Scientist: The target is bacterial D-aminoacyl-tRNA deacylase, with this sequence: MKLCIQRVSSAFVRVKGETVSEIGKGLLILFGAEKGDQEEFISFLAKKACNLRVFEDENGKMSFSVKDIDGSVITVSQFTLAADCRKGLRPDFGNALEPELAEKYYEKFADLCRTELGADKVGTGIFRAEMEVGLVNDGPVTIILEKSIQGR

The starting minibinder is: GEEIYTIDFVYDDKGNLIAIILEYEDGSKKVFAPDAIAYFKSAPYPKFKKIKVEAVKDEDGDIIYYITPA

Predicted structure:
Amino acid sequence: MKLCIQRVSSAFVRVKGETVSEIGKGLLILFGAEKGDQEEFISFLAKKACNLRVFEDENGKMSFSVKDIDGSVITVSQFTLAADCRKGLRPDFGNALEPELAEKYYEKFADLCRTELGADKVGTGIFRAEMEVGLVNDGPVTIILEKSIQGR
Amino acid sequence: GEEIYTIDFVYDDKGNLIAIILEYEDGSKKVFAPDAIAYFKSAPYPKFKKIKVEAVKDEDGDIIYYITPA
Repeated sequence: MKLCIQRVSSAFVRVKGETVSEIGKGLLILFGAEKGDQEEFISFLAKKACNLRVFEDENGKMSFSVKDIDGSVITVSQFTLAADCRKGLRPDFGNALEPELAEKYYEKFADLCRTELGADKVGTGIFRAEMEVGLVNDGPVTIILEKSIQGR
Repeated sequence: GEEIYTIDFVYDDKGNLIAIILEYEDGSKKVFAPDAIAYFKSAPYPKFKKIKVEAVKDEDGDIIYYITPA
């Protein structure tokens, strides 16, 4: 299970030209479920993402979480993809979790973020919809979080 | 073997970020690619020739990767 997190000054999700989520200062989180992922990984990653100190204090030190600054997040489900991308930009999706279980895990991840931050602080996309995802990077700062079964 | 060795940012000809490629110490690769139409950026996500990657082990023994401009 993987997160790609981007620190933003603003972000949005649009579906068919309609804004379904919009935030100010916070995080855009790409959520990727993989074959062999366990449901307990979701709680670890949600708590870690919401409490990770990636926002700077007055001295430029990363001292604050998105929770500490009363910031917001947008979570978007992604297919986490190829073990091998050797032939250009067409990734191999053979390690992605089945869509129905991936939807369940994504929804649980979003709900756990709502528990950490408050429901009004968490925007979502629409699972498997064509989405326009927009952001203004704050930095940029990108964070990779991972949880997997040992010996994978 | 489970640690990220390199991180690559892939851009289209218009400068939009279209993939993030993680290469692990064992030579395996994982890709974040949007199922959505694209990442929009109000400013270009910079094409850094040099990026800073920090791997930090937390109290739980999990590795957190911080990627910033060099």

Colleague: All structures and outcomes here are computed rather than measured, so real binding may differ.

Scientist: Are the binder edits A33I, Y39R and S42N together deleterious to binding?

Colleague: No, they are predicted to be highly advantageous, and this design becomes the reference. All three original residues only graze the target. Now I33 rests against target A82 and forms a backbone hydrogen bond with target T80, R39 forms one with target M131, and N42 has no lasting contact. Better strand pairing may explain the gain, though no single edit can take the credit.

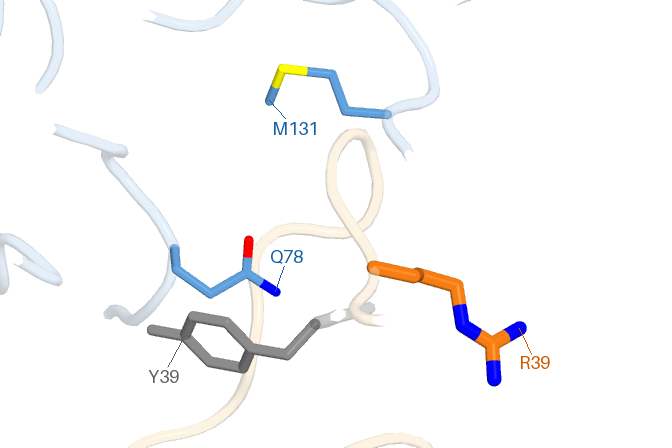
Y39R near target Q78 and M131, with the old binder overlaid on the new pose, the old side chain gray, the new one orange and target residues blue. Only one of the repeated predictions is pictured each time, with dashes for its possible hydrogen bonds; the text counts only contacts that most of the models share.

Scientist: In which direction do E2L and D26E push binding?

Colleague: Sharply downward in the prediction, so the reference stands. In the binder's loops, L2 settles against target R152, which E2 only brushed, while position 26 still skims target K87. Binder K29 loses its backbone hydrogen bond to target R152, and binder F40 leaves target Q78. Removing an acid near arginines may contribute.

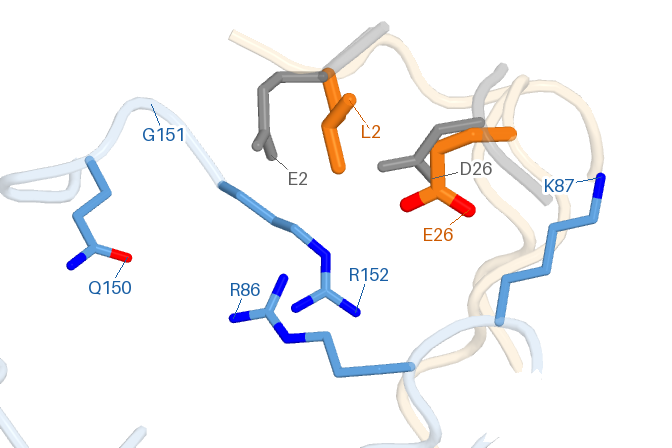
E2L and D26E near target R86, K87 and R152.

Scientist: Does E2S alone reduce how well the binder holds on?

Colleague: Yes, the modelled hold is reduced. Serine makes no steady contact, and binder Y24, S28 and K29 lose interactions with target R152. E2 hardly touches target R86 and R152, but its negative charge may suit that basic patch from a distance.

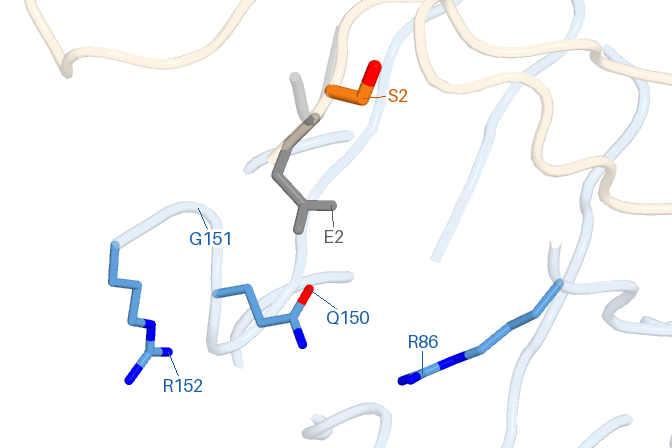
E2S near target R86, G151 and R152.

Scientist: Is S28W with I33S deleterious?

Colleague: Yes, severely so by prediction, and the binder cannot be placed reliably. In the reference's third strand, S28 touches target R86 and hydrogen-bonds to target R152, while I33 meets target T80 and A82. Crowding from tryptophan or lost nonpolar contact at 33 could be responsible.

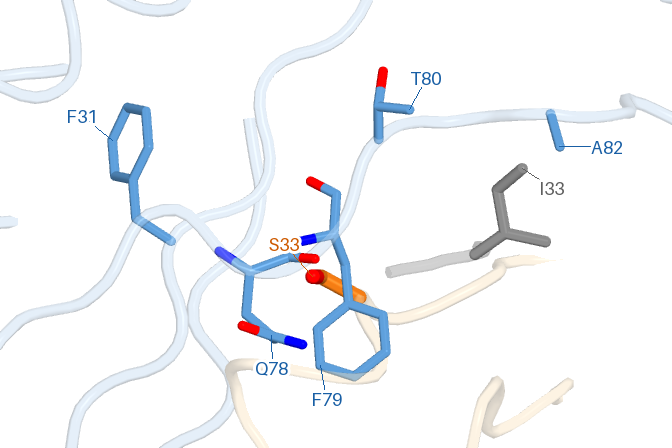
I33S overlaid on the earlier pose, near target F79, T80 and A82.

Scientist: Which way does I20V move binding?

Colleague: Predicted binding goes down. This second-strand position touches target F79 either way, but binder A38 loses target M131, and binder K29 loses its bond to target R152. Valine is one carbon smaller and perhaps fills the space beside the aromatic ring less well.

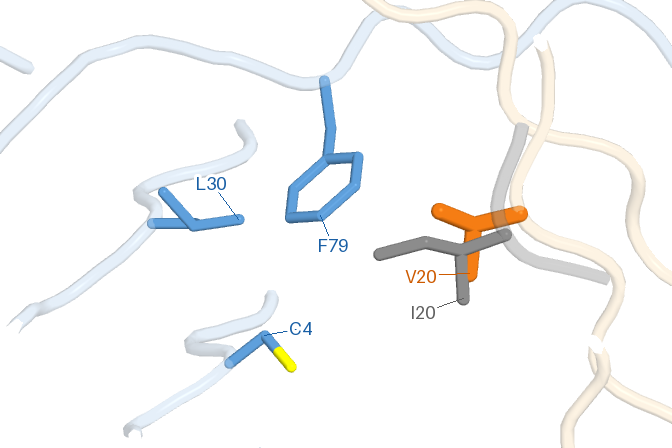
I20V near target C4, L30 and F79.

Scientist: Do V31W and F40Q loosen the hold?

Colleague: Yes, the expected hold is much weaker, with no dependable binding arrangement. Binder V31 normally pairs its backbone with target A82 and A83, while binder F40 lies against target L30, Q78 and V133. Tryptophan might obstruct the pairing, and polar glutamine might suit that largely nonpolar surface poorly.

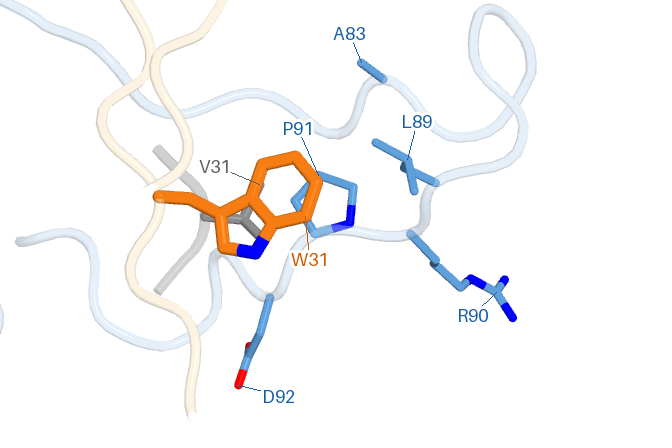
V31W near target A83, L89 and P91.

Scientist: Are L17V, L22I and P34M harmful together?

Colleague: Yes, they are computed to be deleterious. Binder loop residue 17 loses target F79, and strand residue 34 trades target Q78 and F79 for L30. Binder residue 22 shifts from target K2 to I144. Uncovering target F79 is one plausible cost, alongside lost hydrogen bonds to target R152.

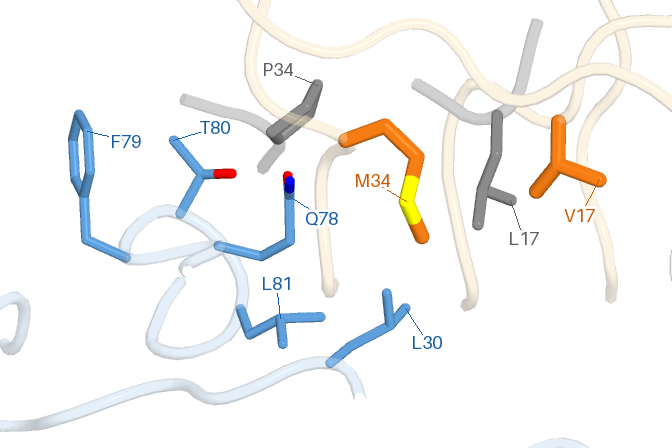
P34M and L17V near target L30, Q78 and F79.

Scientist: In which direction does A38I push binding?

Colleague: Upward in the prediction, making this the new reference. In the binder's fourth strand, alanine touched target M131, whereas isoleucine reaches target L30 and V133. Binder F40 and K41 also engage target L135, the latter through a backbone hydrogen bond, although some neighbouring contacts go. A larger aliphatic side chain seems to fit this hydrophobic surface better.

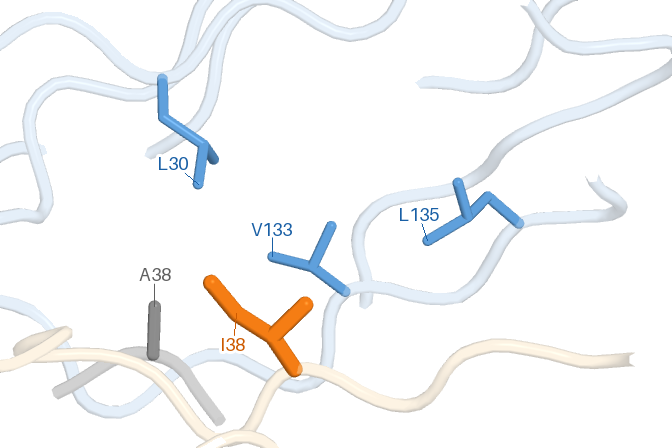
A38I near target L30, V133 and L135, with the old binder overlaid on the new pose.

Scientist: Do I38K and I67M reduce the hold?

Colleague: Yes, the predicted hold drops greatly, and no reliable pose emerges. Lysine would bring a charge to where I38 meets target L30 and V133. Flexible methionine replaces a strand-favoring isoleucine that lies along target T142 to I144. Either could be at fault.

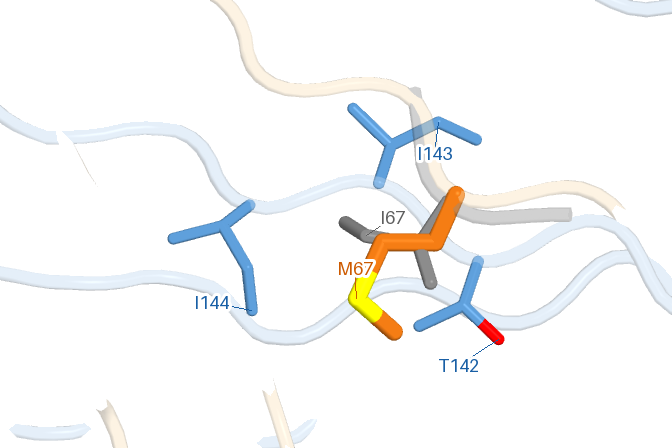
I67M near target T142, I143 and I144.

Scientist: Is I37Q deleterious?

Colleague: Yes, it is modelled as deleterious. In the binder's fourth strand, I37 makes backbone hydrogen bonds with target M131 and V133. Glutamine keeps only the first and adds contact with target E130. Isoleucine's stronger preference for strands may matter, but the contacts do not settle the cause.

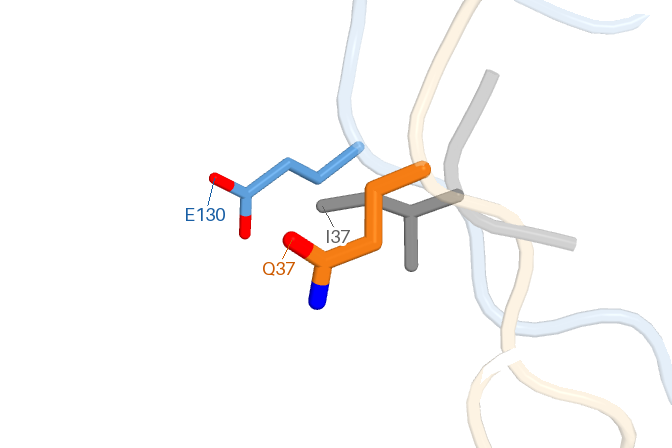
I37Q near target E130, with the old binder overlaid on the new pose.

Scientist: Where do D26N and K29Q take binding?

Colleague: Far downward, according to the prediction. Binder loop position 26 still just grazes target K87. Binder position 29 keeps its strand pairing with target C85 but loses its backbone bond to target R152. Both edits remove a charge, yet these small contact changes hardly explain so large a drop.

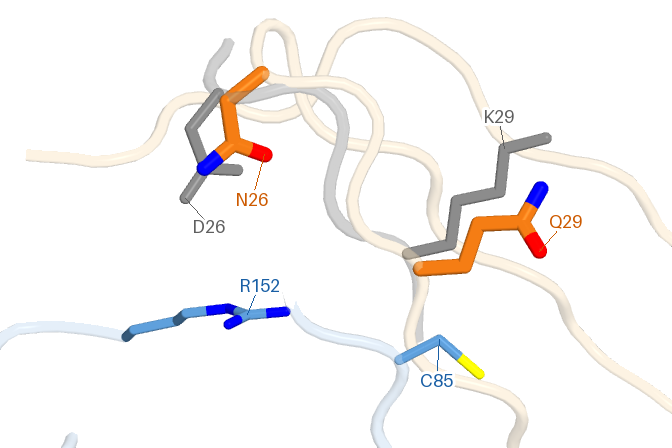
K29Q and D26N with target C85 and R152.

Scientist: Do R39V and F40H weaken the hold?

Colleague: Yes, the computed hold is far weaker. Binder position 39 shifts its backbone pairing from target V133 and L135 to M131 and V133. Where F40 rested against target Q6 and L135, the more polar histidine scarcely reaches target V133. Lost hydrophobic contact is a reasonable suspect, though the edits are not separated.

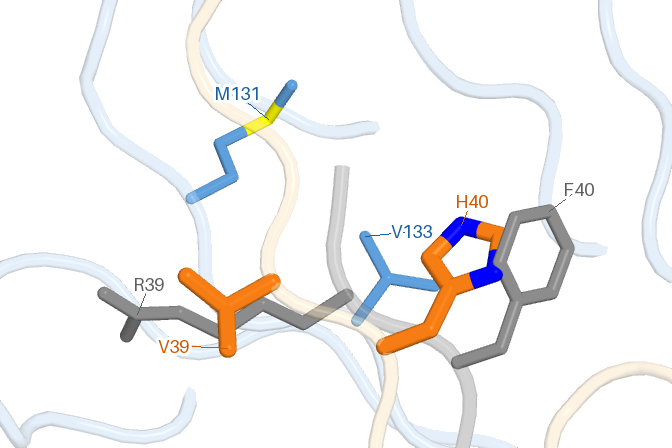
R39V and F40H near target M131 and V133, with the old binder overlaid on the new pose.

Scientist: Are I38F, R39E and Y65Q deleterious?

Colleague: Yes, strongly so in the prediction, leaving the binder's placement uncertain. They put a bulky ring where I38 meets target L30 and V133, reverse the neighbouring charge, and remove a sixth-strand tyrosine lying against target I144 and E146. Which matters most is unclear.

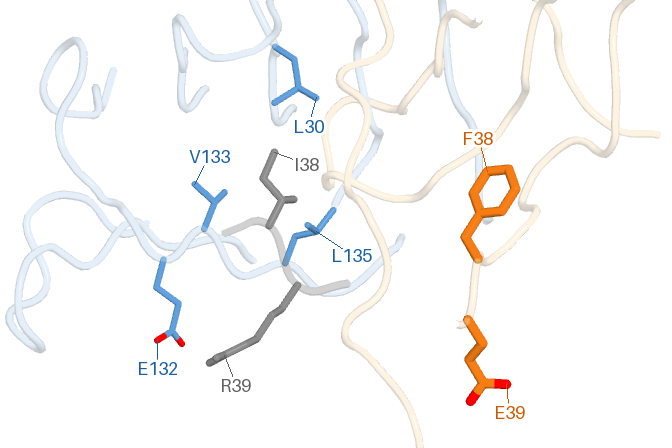
I38F and R39E overlaid on the earlier pose, near target L30, E132, V133 and L135.

Scientist: In which direction does S28E push binding?

Colleague: Downward, as modelled. Serine's hydrogen bond to target R152 gives way to salt bridges with target R86 and R152, and binder E2 and D26 also bridge to the latter. However, the new glutamate sits near acidic target D84. That repulsion, or the extra bulk, may outweigh the added attractions.

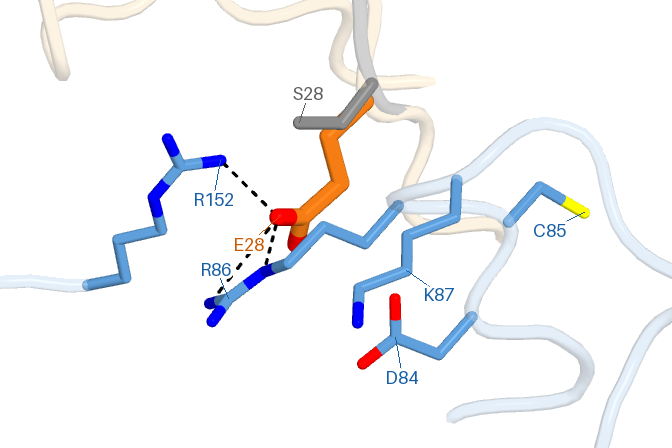
S28E near target D84, R86 and R152.

Scientist: Do I38L and Y65A reduce the hold?

Colleague: No, the predicted hold becomes firmer, and this design is now the reference. Binder position 38 exchanges target L30 and V133 for V76, S77, F79 and M131. A65 keeps only glancing contacts and loses the backbone bond to target I144, while binder V53 gains contact with that residue and binder Y45 with target P140. Leucine's branching may fit better, but removing tyrosine could also let the binder resettle.

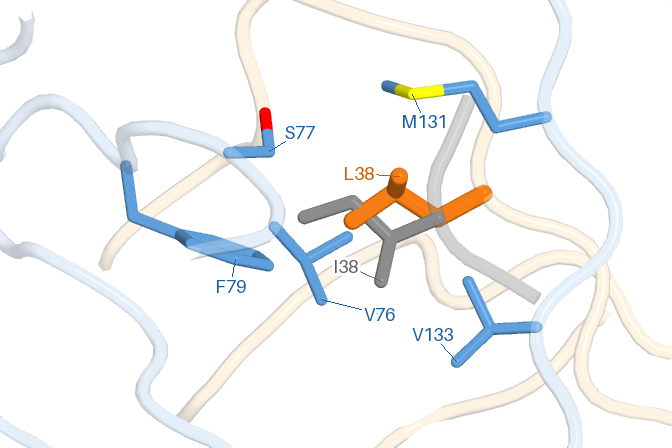
I38L near target V76, S77, F79 and M131, with the old binder overlaid on the new pose.

Scientist: Are K30S, F40W and I67K deleterious?

Colleague: Yes, predicted binding is far worse, without a trustworthy pose, so the reference stays. Serine cannot reproduce binder K30's salt bridge with target E34. Tryptophan may crowd target V133 and L135, and lysine puts a charge where I67 meets target I143. Any of these could contribute.

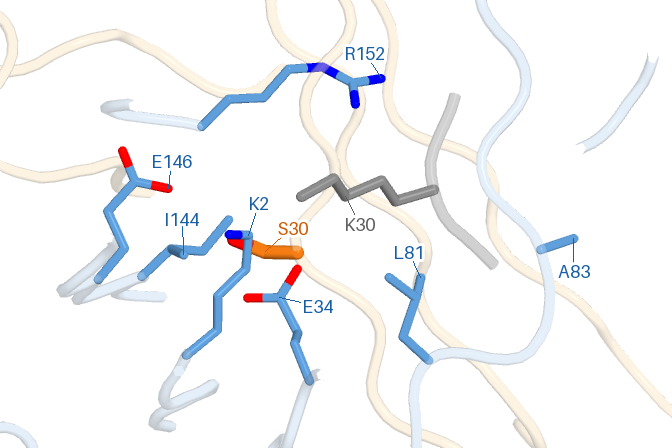
K30S overlaid on the earlier pose, near target K2, E34, L81 and R152.

Scientist: Which design is best overall?

Colleague: The one carrying A33I, A38L, Y39R, S42N and Y65A, which has a confidently modelled interface and is predicted to bind far better than the start: GEEIYTIDFVYDDKGNLIAIILEYEDGSKKVFIPDAILRFKNAPYPKFKKIKVEAVKDEDGDIIAYITPA

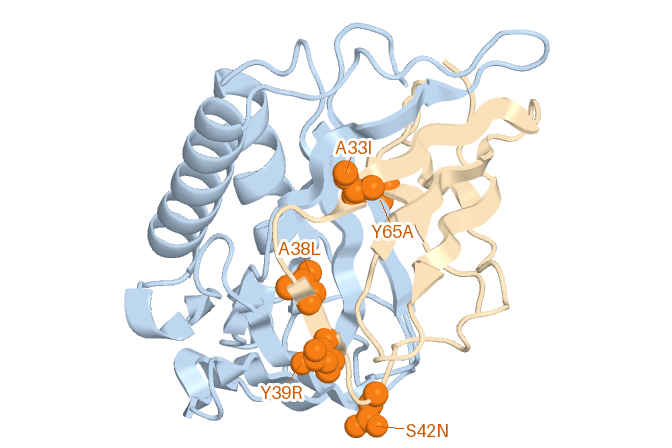
The final complex, with the target pale blue, the binder pale orange and side chains that differ from the start as orange spheres.

Scientist: What does this target want from a binder?

Colleague: The predictions favor backbone pairing along its strands. Binder residues 29, 31, 33 and 35 pair within target Q78 to C85, binder 37, 39 and 41 with target M131 and V133, and binder 66 and 68 with target I144 and T142.

They also favor well-sized nonpolar side chains: binder L17, I20, F32 and P34 around target F79, leucine or isoleucine at binder 38, binder F40 against target V133 and L135, and isoleucines at binder 33, 37 and 67. Near target R86 and R152, they prefer an acid at binder 2 and a small serine at 28, with binder K30 bridging to target E34 and, farther along, binder R39 to target E130.

Single edits argue against serine at binder 2, valine at 20, glutamate at 28 and glutamine at 37. Combined edits suggest, less certainly, avoiding tryptophan at 28, 31 or 40, phenylalanine at 38, and polar or charged side chains at 38, 40 or 67.